# Side-chain replacements in a minibinder against Stellate protein CG33237

An arginine on a helix of Stellate protein CG33237, from *Drosophila melanogaster*, offers a binder both a long nonpolar stem and a positively charged tip. The surrounding site mixes hydrophobic patches with polar and acidic groups, and a 68-residue minibinder meets it with two helices. All structures and binding effects described here are computed from modelled interfaces, not measured.

Target sequence: MSSSQNNNSSWIDWFLGIKGNQFLCRVPTDYVQDTFNQMGLEYFSEILDVILKPVIDSSSGLLYGDEKKWYGMIHARYIRSERGLIAMHRKYMRGDFGSCPNISCDRQNTLPVGLSAVWGKSTVKIHCPRCKSNFHPKSDTQLDGAMFGPSFPDIFFSLLPNLTSPLDDPRT

Starting binder sequence: MTEEELLKEFEKRFKEFAKKLLKKLKGKDEKEAKKIAKKIVYLNLSPYLPFFADDDYKKKIVKKIFKN

The two are predicted to dock like this:
């Protein structure tokens, strides 16, 4: 945790602050640093240095533009974890991902989904649990669907009744 | 990390996750809760698919996680 310095914002803080990235949750630094969670992601040690360092010049720390992709792949893993499900549940209850455009669904809150786990295939969609359909989000998000993956709504909605425990109360 | 070390680490981490899942699902029939938990653990391995290409290997990991 920073010691209250004004110039210690990380690449993650900067990235999450970009307009259009509101569907993403913050992946905790300790999750990113855990080598198990980095598994199968090449060049991650170099990317980790960039991701965790303060942003001084956005072009000076880039390696082939890979930081966005690697954060997205870690994010897909994180949102399926216990901490990540709680974080996404809070965002879902706030309506951060928008609502179903089908009038019959009575503004049912939606959840982000990727149509593929493969980077570069499609942009993120919103999934309605009532009509079971995927739609283009109304927001101007350009996030890659692989940041969420195709199985995330199945996991999330299977657990939704159990995410409303007192510790997970979404009233904020 | 060797394949055996990876399997042991997956088993360790996802056994704890599975315990928490089953606790959160306690309002359901026990057989149904276990079925849901196994599905969730299996799907949770999906983001690692480029590293584990074999569905039989994923099923082996899930079996070990729920063996106890």
């Amino acid at each position: 945790m920073s010691s209250s310095q004004n110039n210690n914002s990380s690449w993650i803080d900067w990235f999450l602050g970009i307009k259009g990235n509101q569907f993403l949750c913050r992946v905790p630094t300790d999750y990113v640093q855990d080598t198990f969670n980095q598994m199968g992601l090449e060049y991650f040690s170099e990317i980790l240095d960039v991701i965790l360092k303060p942003v001084i010049d956005s072009s000076s720390g880039l390696l082939y533009g890979d930081e966005k992709k690697w954060y997205g792949m870690i994010h897909a893993r994180y949102i399926r974890s216990e901490r990540g499900l709680i974080a996404m549940h809070r965002k879902y209850m706030r309506g951060d991902f928008g609502s179903c455009p089908n009038i019959s669904c009575d503004r049912q809150n939606t959840l982000p989904v990727g149509l593929s786990a493969v980077w570069g295939k499609s942009t993120v969609k919103i999934h309605c649990p009532r009509c079971k359909s995927n739609f283009h989000p109304k927001s101007d998000t350009q996030l890659d669907g692989a940041m969420f993956g195709p199985s995330f709504p199945d996991i999330f909605f299977s657990l939704l009744p159990n995410l409303t425990s007192p510790l997970d109360d979404p009233r904020t | 990390m060797t394949e055996e070390e990876l399997l042991k680490e997956f088993e360790k981490r996802f056994k704890e996750f599975a315990k928490k899942l089953l606790k959160k699902l306690k309002g359901k029939d026990e057989k149904e809760a276990k079925k849901i938990a196994k599905k969730i653990v299996y799907l949770n391995l999906s983001p690692y698919l480029p590293f584990f290409a074999d569905d039989d290997y994923k099923k082996k990991i899930v079996k070990k996680i729920f063996k106890n």

Each candidate is made from the best design so far and compared with it. Replaced residues always belong to the binder.

## The contact faces of the two helices

Candidate 1 has leucine in place of Lys24, phenylalanine in place of both Ile40 and Asn44, and methionine in place of Phe51. Lys24 grazes target Glu82, Asn162 and Ser165, while Ile40 rests on target Leu159. Asn44 lies against target Arg80 and hydrogen-bonds to its backbone, and Phe51 covers target Met39 and Gly40.

Under these replacements, predicted affinity moves downward, and the starting design is retained. The candidate has no reliable modelled placement, so contacts cannot explain the loss.

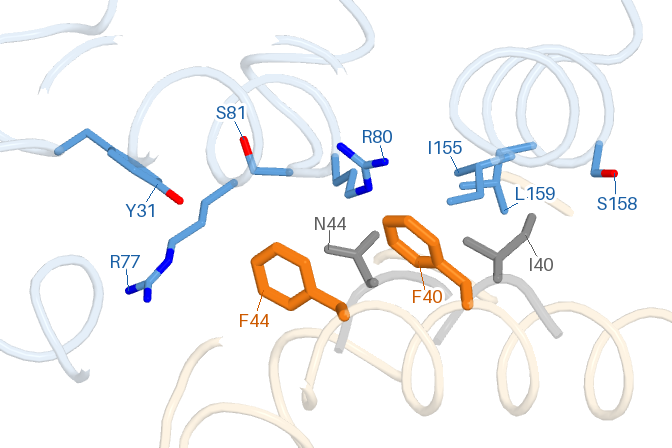
Phenylalanine in place of Ile40 and Asn44, with old side chains gray, new ones orange and target residues, including Arg80, Ile155 and Leu159, blue. In every panel, a dashed line is a polar contact in that particular model; the text goes by what most predictions agree on, which may be fewer bonds.

Candidate 2 has arginine in place of Glu9, which lies in the first helix against target Phe36. In this variant, the modelled bond with the target is stronger, and the arginine is kept. It only brushes target Thr35, Phe36 and Met39, so the gain may come from removing a negative charge in the neighbourhood of target Asp34.

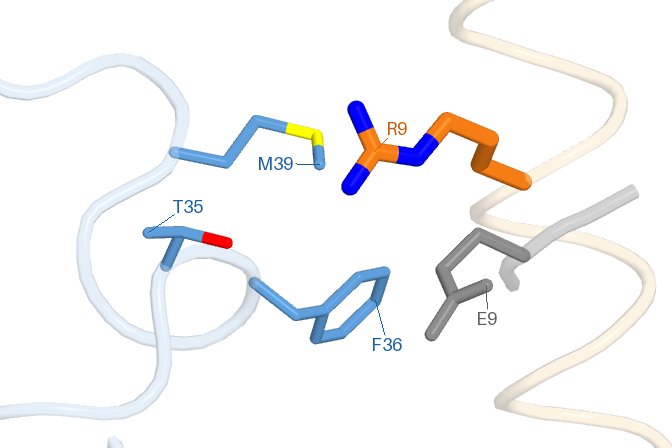
Arginine in place of Glu9, beside target Thr35, Phe36 and Met39.

Candidate 3 has methionine in place of Phe17, serine in place of Leu43 and valine in place of Pro47. Phe17, in the first helix, grazes target Arg80. In the second, Leu43 rests on target Ser151 and Ile155, and Pro47 on target Arg77 and Arg80.

Predicted binding rises, and all three are carried forward. Ser43 hydrogen-bonds to target Arg80 and the backbone of target Pro150, Val47 adds contact with target Ala76, and Met17 has no lasting partner. A small hydroxyl plausibly suits this polar spot, and removing proline may steady the helix, although neither effect is isolated. The gain comes despite lost interactions, including the salt bridge from binder Arg13 to target Asp34.

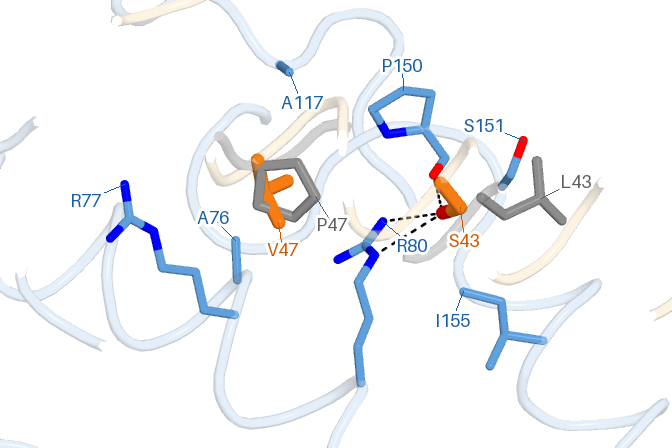
Valine in place of Pro47 and serine in place of Leu43, with target Ala76, Arg77, Arg80, Pro150 and Ser151.

Candidate 4 has leucine in place of Lys28, a residue in the loop between the helices that makes no persistent target contact. Scoring suggests essentially unchanged binding, and lysine stays. The leucine reaches target Asn162, but a nonpolar contact with a polar amide probably offers little.

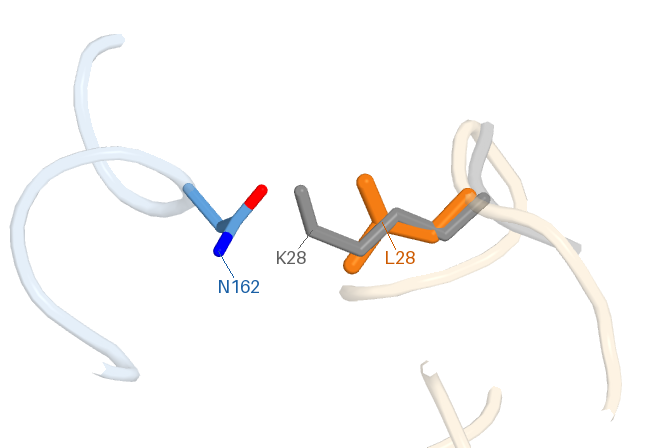
Leucine in place of Lys28 near target Asn162, with the old binder superimposed on the new pose.

Candidate 5 has glutamate in place of Ser46, a second-helix residue in faint contact with target Ala117. Per the model, this probably boosts affinity, and it is adopted. Glu46 forms a salt bridge with target Arg80, lies against target Ala117 and Pro150, and hydrogen-bonds to both the backbone and side chain of target Ser151. The longer side chain appears to bring a carboxylate to a positive charge and to hydrogen-bond donors that serine cannot reach.

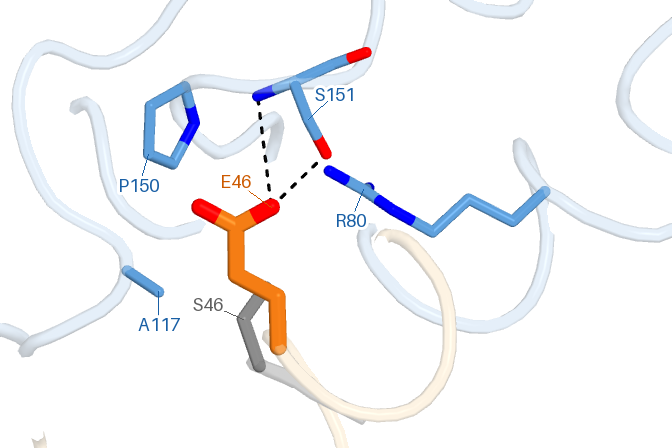
Glutamate in place of Ser46, among target Arg80, Ala117, Pro150 and Ser151.

Candidate 6 has serine in place of Arg13 and glutamate in place of Ser43. Arg13 lies on target Phe36, while Ser43 hydrogen-bonds to target Arg80 and Ser151 and touches target Ile155.

What the pair does is sharply reduce predicted binding, and it is discarded. The binder shifts, and Ser13 makes no stable contact. Glu43 meets target Pro150 and Ser151 but loses target Arg80. A second carboxylate near binder Glu46 may cause crowding and repulsion, though the loss of Arg13 could also contribute.

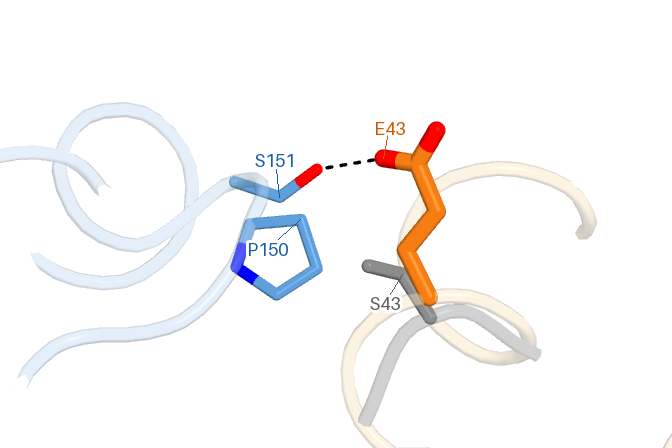
Glutamate in place of Ser43 near target Pro150 and Ser151, with the old binder superimposed on the new pose.

## The hydrophobic patches on either flank

Candidate 7 has glutamate in place of Leu25, which sits late in the first helix and lightly touches target Leu159 and Asn162. Under this replacement, computed affinity moves downward, so leucine remains. Glu25 finds no steady partner, and binder Ile40 loses contact with target Ile155. A charge is probably unwelcome at the edge of this nonpolar patch.

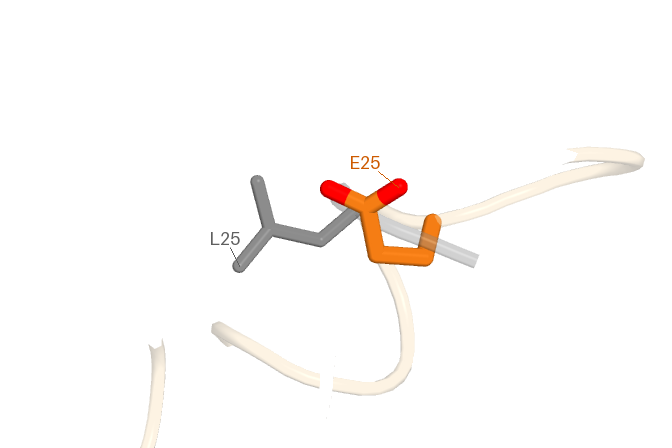
Glutamate in place of Leu25, with the old binder superimposed on the new pose and no target residue near enough to draw.

Candidate 8 has methionine in place of Leu6, which meets target Met39 from early in the first helix. In this variant, the predicted bond is slightly stronger than in the best design so far, and methionine is kept. Its partner is unchanged, so the contacts do not explain the small gain.

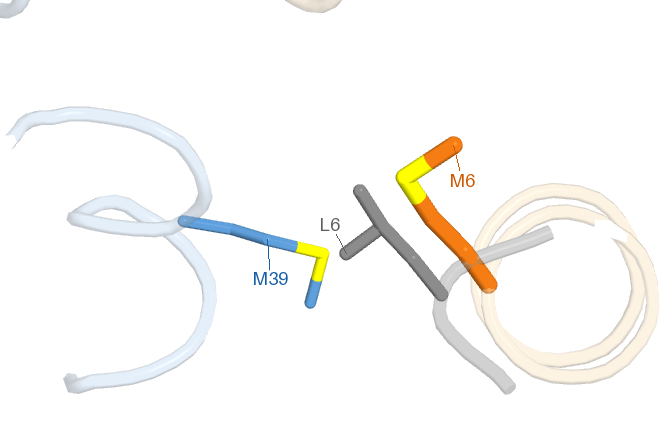
Methionine in place of Leu6, beside target Met39.

Candidate 9 has histidine in place of Tyr48, a second-helix residue that lies against target Phe36, Asn37 and Arg77 and hydrogen-bonds to that asparagine. Modelled binding stays about level, and tyrosine is retained. His48 keeps only target Arg77, while binder Lys24 gains a hydrogen bond to the backbone of target Asp168 and binder Phe51 reaches target Met73. These additions may offset the losses.

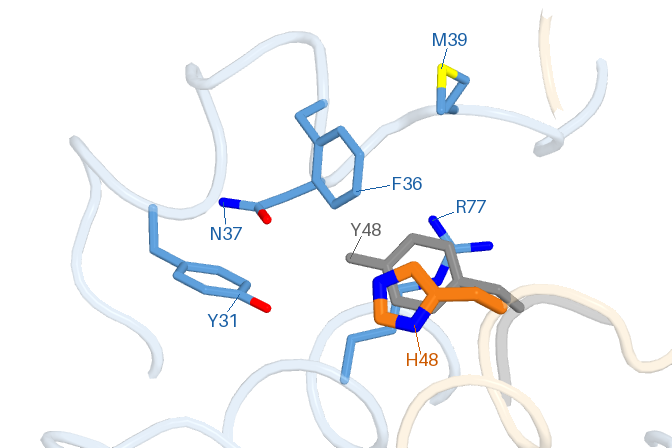
Histidine in place of Tyr48, with target Tyr31, Phe36, Asn37, Met39 and Arg77.

## The second helix and its surroundings

Candidate 10 has arginine in place of Lys20, tyrosine in place of Ser43, proline in place of Glu46 and threonine in place of Val47. Lys20 has no regular partner. Ser43 and Glu46 both bond to target Arg80 and Ser151, and Val47 rests on target Ala76, Arg77 and Arg80.

Scoring suggests far poorer binding, and none is adopted. In a shifted pose, Arg20 pairs with target Glu82 and Thr47 hydrogen-bonds to target Arg80. However, Tyr43 lacks the serine's side-chain hydrogen bonds, and Pro46 loses all the glutamate's interactions. Dismantling this polar network is a likely cause, perhaps compounded by proline distorting the helix.

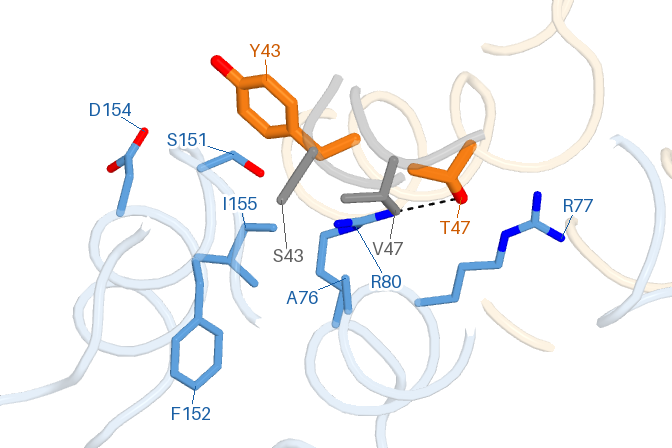
Tyrosine in place of Ser43 and threonine in place of Val47, with target Arg77, Arg80, Ser151 and Ile155.

Candidate 11 has serine in place of Lys24, glutamine in place of Ile36 and histidine in place of Tyr42. Lys24 forms a salt bridge with target Glu82 and touches target Asn162. In the second helix, Ile36 lies on target Ser158 and Leu159, while Tyr42 has no consistent contact.

Under these replacements, expected affinity moves downward, and the set is dropped. Neither Ser24 nor His42 engages the target, and Gln36 exchanges packing for a hydrogen bond to the backbone of target Ser158. Salt bridges from binder Lys39 to target Asp154 and from binder Glu46 to target Arg80 also disappear. The lost charge pairs and packing probably outweigh the new contacts.

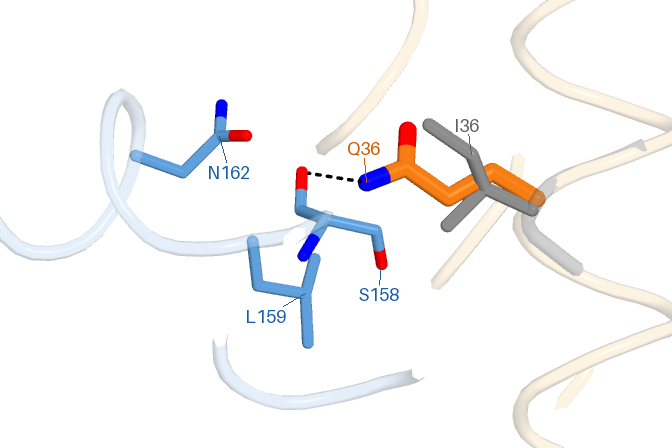
Glutamine in place of Ile36, beside target Ser158, Leu159 and Asn162.

Candidate 12 has valine in place of each of Leu7, Ile40 and Phe66, and leucine in place of Lys28. Of the old residues, only Ile40 steadily touches the target, at Leu159. Per the model, the combination probably boosts affinity, and all four are kept. Val40 contacts both target Ile155 and Leu159, while the others make no lasting contact. The smaller branched side chain may fit this patch better, but effects of the other replacements on the binder's fold cannot be excluded.

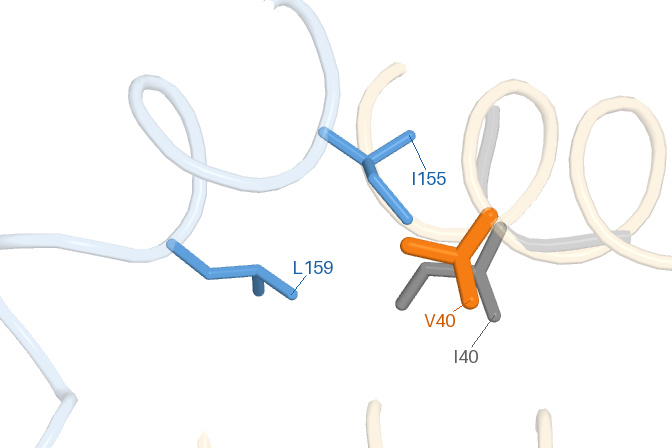
Valine in place of Ile40, beside target Ile155 and Leu159.

Candidate 13 has tyrosine in place of Asn44, which rests on target Arg80. In essence, this leaves predicted binding as it was, and asparagine stays. Tyr44 preserves the packing and hydrogen-bonds to the backbone of target Arg80 and Ser81. Meanwhile, binder Phe10 loses target Phe36 and Met39, so gains and losses may cancel.

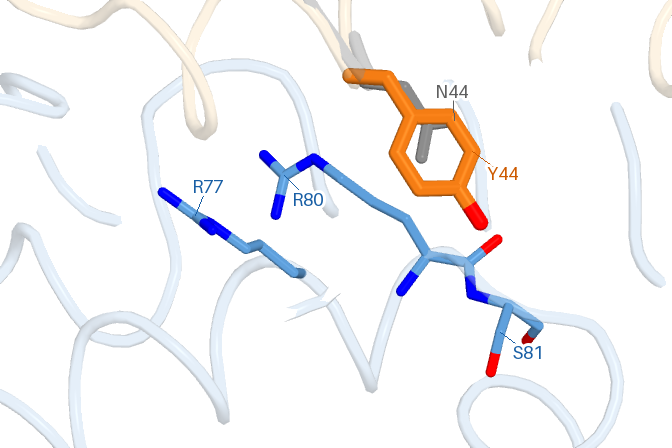
Tyrosine in place of Asn44, with target Arg77, Arg80 and Ser81.

## The first helix over target Phe36 and Met39

Candidate 14 has methionine in place of Arg9, which now lies against target Met39. In this variant, the computed bond is about as strong as in the best design so far, and arginine remains. Met9 holds the same contact without a charge, which suggests that avoiding glutamate here matters more than supplying a positive group.

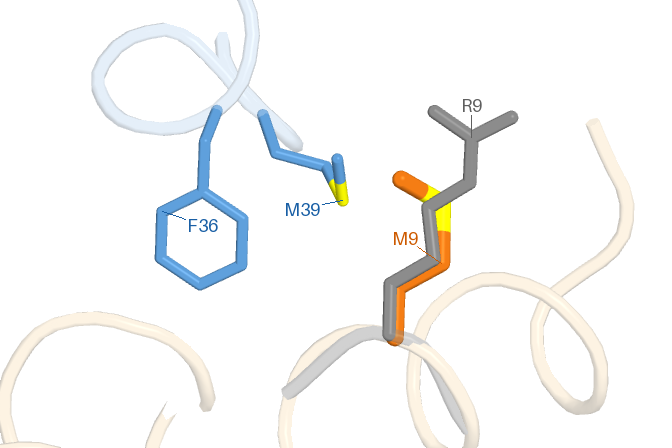
Methionine in place of Arg9, beside target Phe36 and Met39.

Candidate 15 has alanine in place of Phe10, which covers target Phe36 and Met39, and arginine in place of Lys20, which has no steady partner. Given these replacements, predicted binding rises slightly, and both are kept. Ala10 only skims the patch, and Arg20 stays unengaged. Binder Tyr48 gains a hydrogen bond to target Tyr31 and contact with target Met39, so removing the phenyl ring may give it room to settle, although the two replacements are not separated.

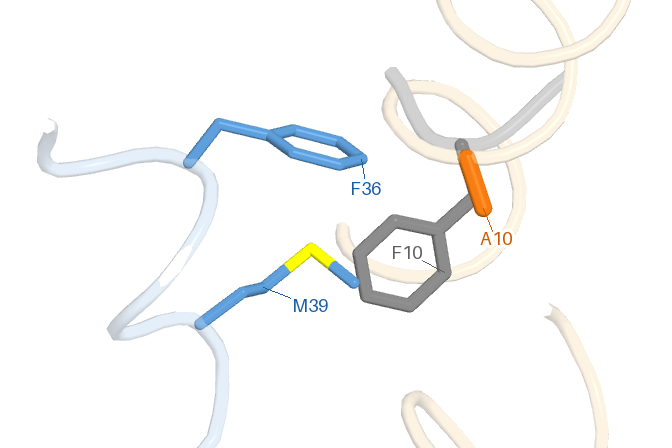
Alanine in place of Phe10, beside target Phe36 and Met39.

## The interface as a whole

Candidate 15 is the best design overall, with a confidently modelled interface and far better predicted binding than the start. It carries Met6, Val7, Arg9, Ala10, Met17, Arg20, Leu28, Val40, Ser43, Glu46, Val47 and Val66.

Final binder sequence: MTEEEMVKRAEKRFKEMAKRLLKKLKGLDEKEAKKIAKKVVYSNLEVYLPFFADDDYKKKIVKKIVKN

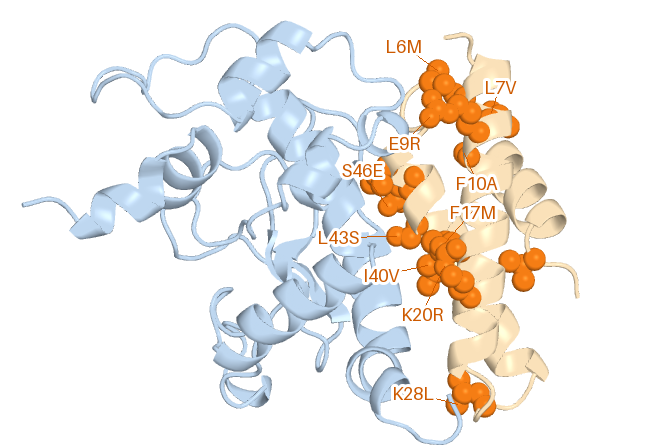
The final complex, with the target pale blue, the binder pale orange and side chains that differ from the start as orange spheres.

The predictions favor a polar centre built around target Arg80 and Ser151. Glutamate at binder position 46 has the clearest individual support. A small hydroxyl at 43 and valine at 47 accompany it, though their evidence comes from combined replacements.

On one flank, the predictions favor aliphatic side chains at binder positions 25, 36 and 40, near target Ile155 and Leu159, bordered by lysines at 24 and 39 that pair with target Glu82 and Asp154. On the other, binder Met6, Arg9, Arg13, Phe14 and Tyr48 cover the patch formed by target Phe36 and Met39. Here position 9 also accepts methionine, 48 tolerates histidine, and 10 needs no aromatic ring.

The models disfavor glutamate at binder positions 9 and 25, along with combinations that put glutamate or tyrosine at 43, put proline at 46 or remove Lys24. An added contact is not enough on its own to raise expected affinity, particularly when established contacts are lost elsewhere.